Designing a Nanobody Against a Mycobacterial Polyketide Cyclase

The target is a polyketide cyclase from Mycobacteriales, or possibly one domain of it. Its binding site is largely hydrophobic and is built mainly from strands and loops. The binder is a nanobody of 118 residues.

Target sequence: MAFDLEPFDESYFDSAPMTYVIDVNIPVTPEKAWAEFTRQNTLDWCRALKSVRYTSPEPYAVGTTRSVALAPGFITMDERFFLWDEDSSTSTYKHAFHGVRASIPGLKKFGEYTEVSPTDSGSRLVWKFAMELGGVGLPSFLSGPISSGAFGTVKNDTVRYFTQR

Starting binder sequence: QVQLVQSGGGLVQAGGSLRLSCAASVRNAIILGMGWYRQAPGKQRELVADIFWVGVTRYADSGKGRFTISRDNAKNTVYLQMNRLKPEDTAVYYCHAFLISPFFGEAWGQGTQVTVSS

None of these binders has been made or assayed; all structures and binding effects are computed. Residues are numbered sequentially along each chain, without an antibody numbering scheme. Each variant edits the reference, the best design so far, and is compared with it. The reference changes only where stated.

1. The edit R58->G removes a CDR2 arginine that has no lasting contact with the target. Where it is made, the binder's predicted affinity slips. The variant cannot be placed reliably on the target, and the contacts do not explain why. Glycine may loosen the backbone that supports CDR2.

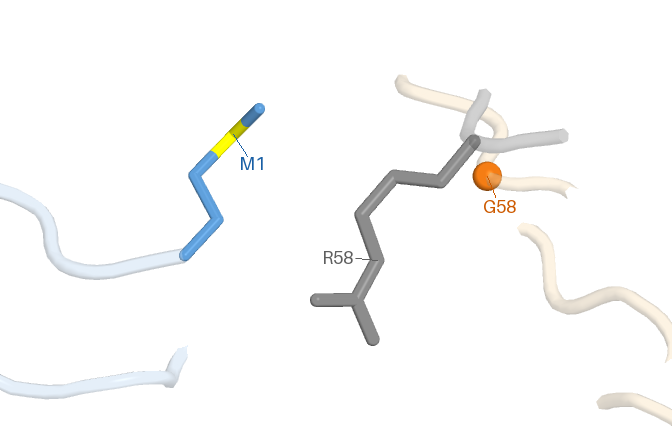
R58->G near target M1, with the old side chain in gray, the new one in orange and the target in blue. Dashes in these pictures mark polar contacts in a single prediction; a bond that most other predictions lack is treated as absent in the text.

2. P102->G replaces a CDR3 proline lying against target Y20, I146, A150 and F151. The edit renders the binder neither more nor less potent in predicted binding. The binder moves, and G102 forms a backbone-to-backbone hydrogen bond with target A150. Binder V54, I100 and F103 gain contacts, while I30, F98 and F104 give some up. The gains and losses probably offset one another.

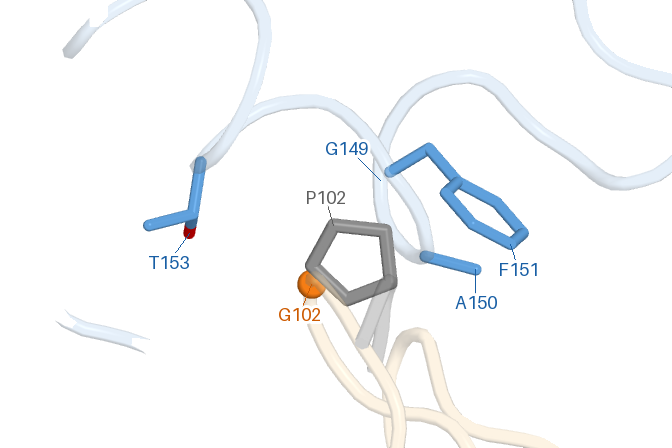
P102->G with target G149, A150, F151 and T153, the old binder overlaid on the new pose.

3. A29->L enlarges a CDR1 residue that only grazes target L142 and G144. Taken on its own, the edit appears binding-neutral in the model. Leucine merely brushes target P145; binder N76 reaches target F141, while binder I30 leaves target M18. A hydrophobic side chain presumably earns little if it stays unburied.

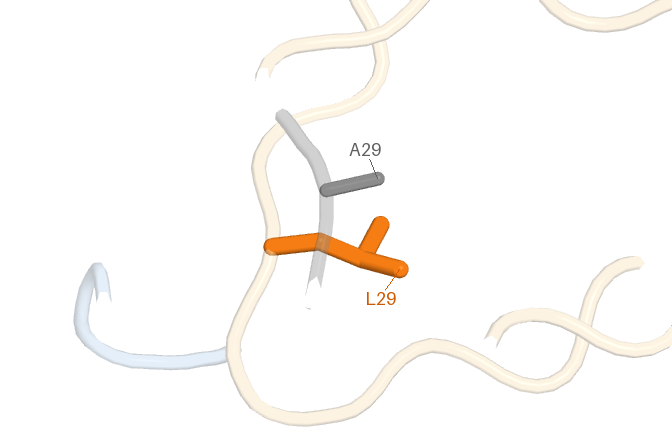
A29->L, with no target residue near enough to be drawn.

4. F104->Y adds a hydroxyl to a CDR3 ring surrounded by target L70, M77, I104, L107 and F110. With this edit, predicted affinity falls, and no dependable binding pose emerges. Burying a hydroxyl costs it its hydrogen bonds to water, and these nonpolar side chains probably offer no replacement.

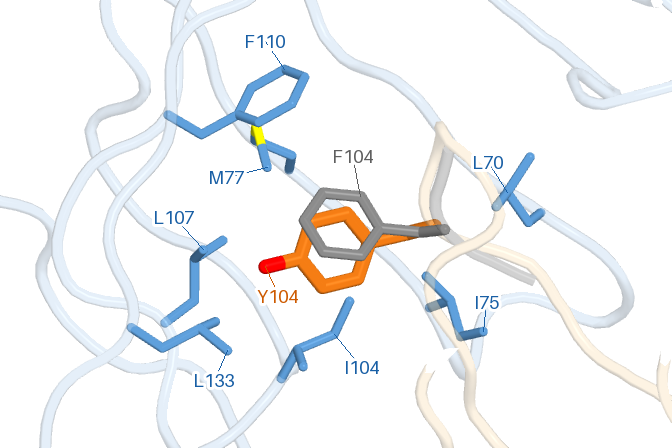
F104->Y among target L70, M77, I104, L107 and F110.

5. A29->M puts a long, flexible side chain in place of the alanine that skims target L142 and G144. The edit leaves the binder about as potent as the reference in predicted binding. Methionine lightly touches the target from L142 to P145. Binder V26 gains a backbone hydrogen bond to target S143, and binder I30 and N76 reach target I146 and F141, respectively. As with leucine, position 29 seems too peripheral to matter much.

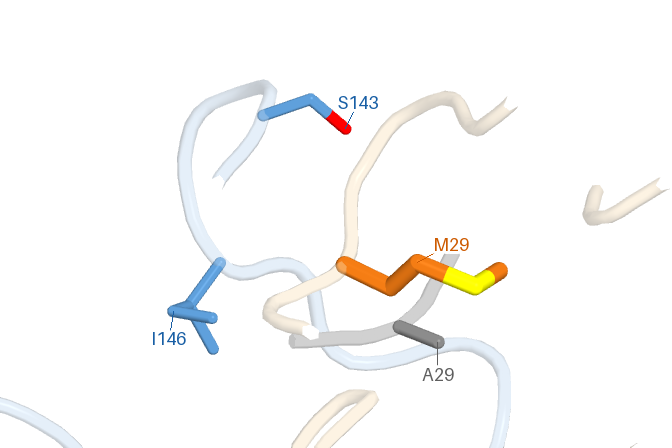
A29->M near target S143 and I146.

6. F104->L exchanges the ring enclosed by target L70, M77, I104, L107 and F110 for a smaller, branched side chain. By itself, the edit is predicted to disfavor binding. The complex no longer takes a well-defined form. Together with the tyrosine result, this suggests that the pocket needs both the shape of an aromatic ring and a wholly nonpolar surface.

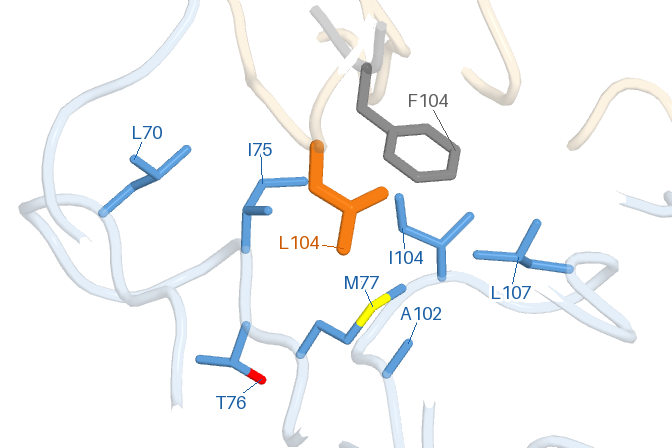
F104->L with target L70, I75, M77, I104 and L107.

7. F52->M replaces a CDR2 ring that rests on target P105. Where this edit is made, computed affinity drops, and the binder's placement becomes uncertain. Aromatic faces stack well on proline, and a flexible methionine probably cannot supply the same flat surface.

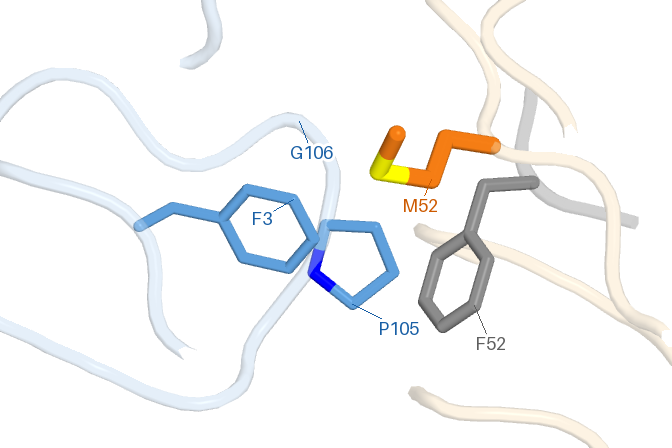
F52->M with target F3, P105 and G106.

8. F52->W gives the same position, with its contact to target P105, a larger ring system. The edit renders the binder more potent in predicted binding. W52 keeps target P105 and extends to target I75 and I104, while binder I30 picks up target F141. The broad indole likely covers hydrophobic surface that phenylalanine leaves open. This variant becomes the reference.

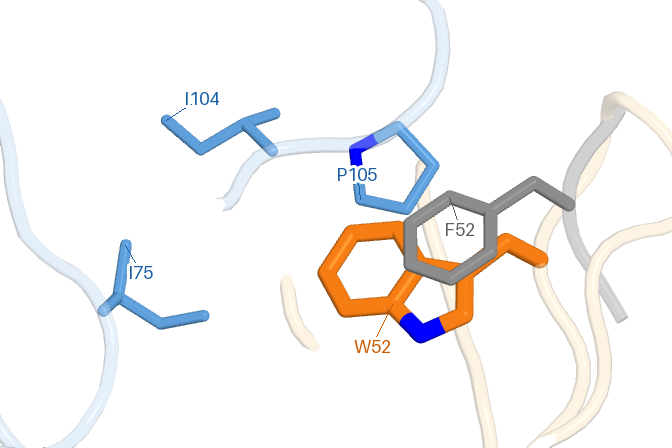
F52->W with target I75, I104 and P105.

9. F104->Y is now made alongside W52, in a reference whose F104 touches target L70, I104 and F110. In this setting the edit is predicted to disfavor binding strongly. Again no trustworthy pose is found. The likely cost of burying a hydroxyl here thus persists with either ring at position 52.

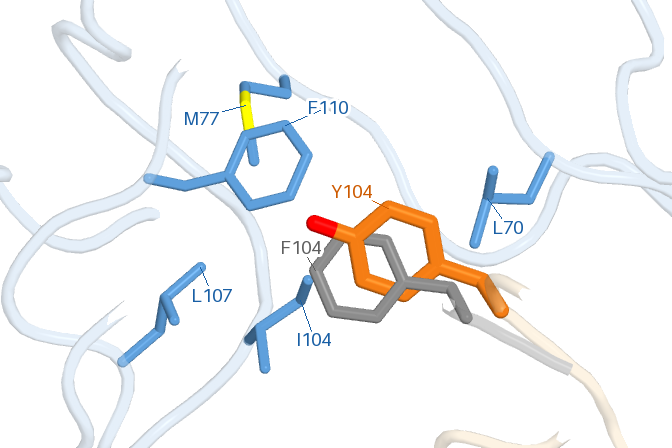
F104->Y in the W52 binder, with target L70, M77, I104, L107 and F110.

10. R27->H replaces a CDR1 arginine that has no consistent partner on the target. With this edit, predicted affinity is essentially preserved. Histidine finds no partner either, so the arginine's length and charge seem to contribute little.

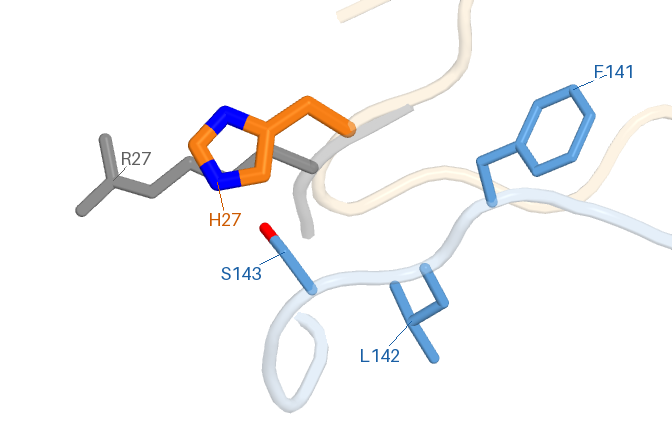
R27->H near target F141, L142 and S143.

11. W52->Y substitutes a phenol for the indole that spans target I75, I104 and P105. The edit renders the binder far less potent in predicted binding, and the model cannot settle on a pose. Tyrosine offers less surface and brings a hydroxyl toward a nonpolar patch. Aromatic character alone is apparently insufficient.

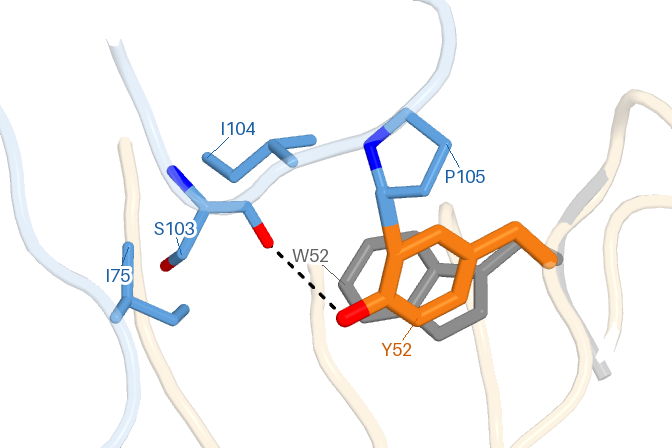
W52->Y with target I75, S103, I104 and P105.

12. F98->G removes a CDR3 side chain that contacts target L70, I75 and I104. Taken on its own, the edit appears to disfavor binding in the model. The variant has no clear docking position. Glycine probably leaves a gap in the hydrophobic center of the interface and may also make CDR3 more mobile.

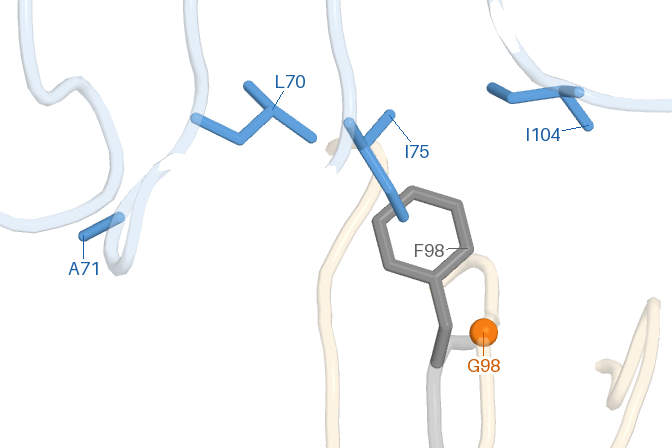
F98->G with target L70, A71, I75 and I104.

13. W53->Y changes a CDR2 ring that lies against target L133 and L138. Where this edit is made, predicted affinity climbs. Y53 hydrogen-bonds to the backbone of target G106 and G134 and nestles against target G106 and P139. Binder I31 gains target L142, and binder R71 and N73 gain target F141, although binder I30 loses F141 and binder P102 loses target I146. Accessible backbone groups seem to give the hydroxyl the partners it lacks at positions 52 and 104. The variant, carrying F52->W + W53->Y, becomes the reference.

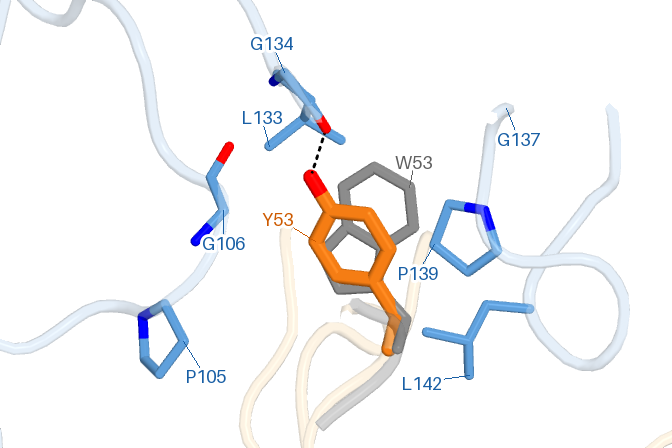
W53->Y with target P105, G106, L133, G134 and P139.

14. L32->F enlarges a CDR1 side chain that touches target L133. The edit renders the binder less potent in predicted binding. F32 keeps L133 and adds target I104, but binder H96 parts from target P72. The ring may crowd an already filled region, though the contacts do not establish this.

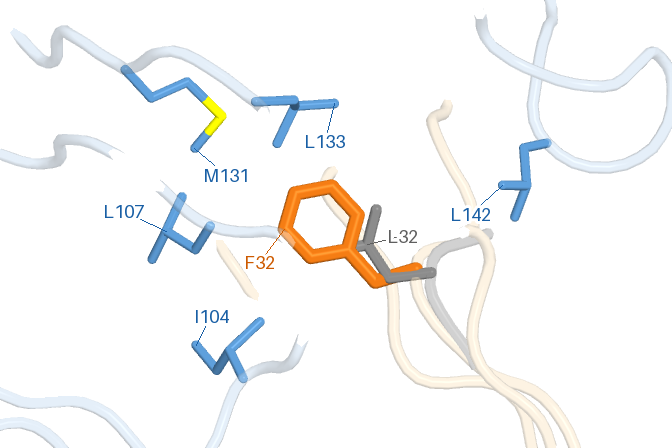
L32->F with target I104, L107, M131, L133 and L142.

15. I31->V shortens a CDR1 side chain resting on target L142. By itself, the edit is computed to be roughly binding-neutral. Valine retains that contact and forms a hydrogen bond with L142, backbone to backbone. Binder V26 meets target S143, and binder W108 replaces H96 against target P72. Either small branched residue seems adequate.

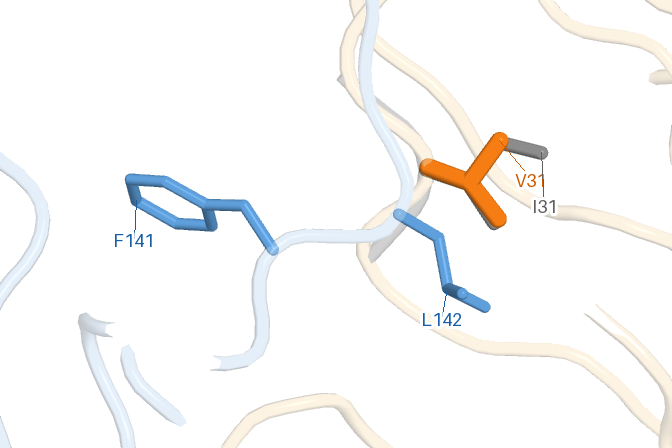
I31->V beside target F141 and L142.

16. I31->Y replaces the same isoleucine, still against target L142, with a large ring. With this edit, predicted affinity declines. Y31 holds no stable contact and the binder changes position, so that binder I30, Y53 and R71 lose target I146, P139 and F141, respectively. Tyrosine probably fits poorly where isoleucine and valine sit comfortably.

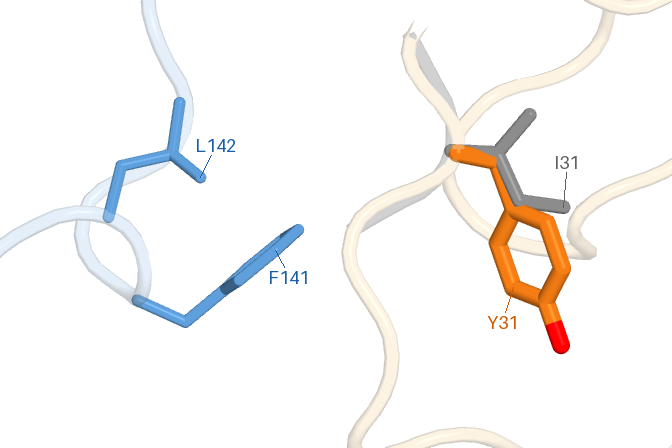
I31->Y beside target F141 and L142.

17. G33->L adds a side chain at a CDR1 position with no persistent target contact. The edit renders the binder more potent in predicted binding. L33 meets target F74 and the binder resettles: its I30 gains target M18 and L133, and its W52 touches target I104. Binder I30, I31 and Y53 lose target I146, L142 and G106, respectively. Leucine probably helps by covering the exposed F74 ring, although the repositioning may also contribute. This variant becomes the reference.

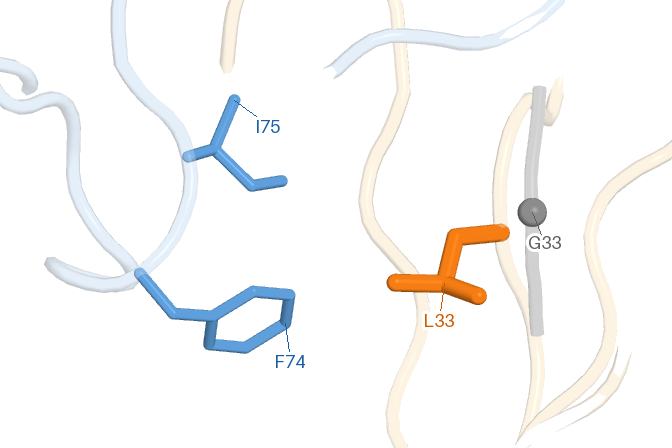
G33->L with target F74 and I75.

The best design overall carries G33->L + F52->W + W53->Y. It is predicted to bind far better than the starting nanobody, with moderate confidence in the modelled interface.

Final binder sequence: QVQLVQSGGGLVQAGGSLRLSCAASVRNAIILLMGWYRQAPGKQRELVADIWYVGVTRYADSGKGRFTISRDNAKNTVYLQMNRLKPEDTAVYYCHAFLISPFFGEAWGQGTQVTVSS

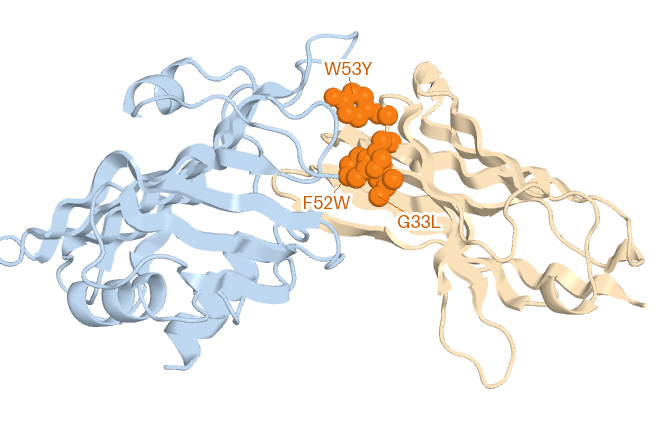
The final complex, with the target in pale blue, the binder in pale orange and the side chains that differ from the start as orange spheres.

For this target, the predictions favor a hydrophobic core supplied by CDR3. Binder F104 fits among target L70, I104 and F110, and binder F98 covers target L70, P72, I75 and I104. Binder I100 and F103 extend this surface toward target M131 and F129, although neither was varied. In CDR2, position 52 favors tryptophan across target I75, I104 and P105. Position 53 favors tyrosine, perhaps for its access to the target backbone, though its contact in the final model is with target L138. CDR1 favors aliphatic residues: leucine at 33 against target F74, leucine at 32 against target L133, and isoleucine or valine at 31. Positions 27, 29 and 102 tolerate the replacements tried.

The predictions argue against tyrosine at 52 or 104, methionine at 52, leucine at 104 and the larger rings tried at 31 and 32. They also disfavor glycine in place of binder F98 or R58, the latter of which lies against target F74 in the final model. Added bulk appears useful where it covers open hydrophobic surface, and a hydroxyl where it can find a hydrogen-bond partner.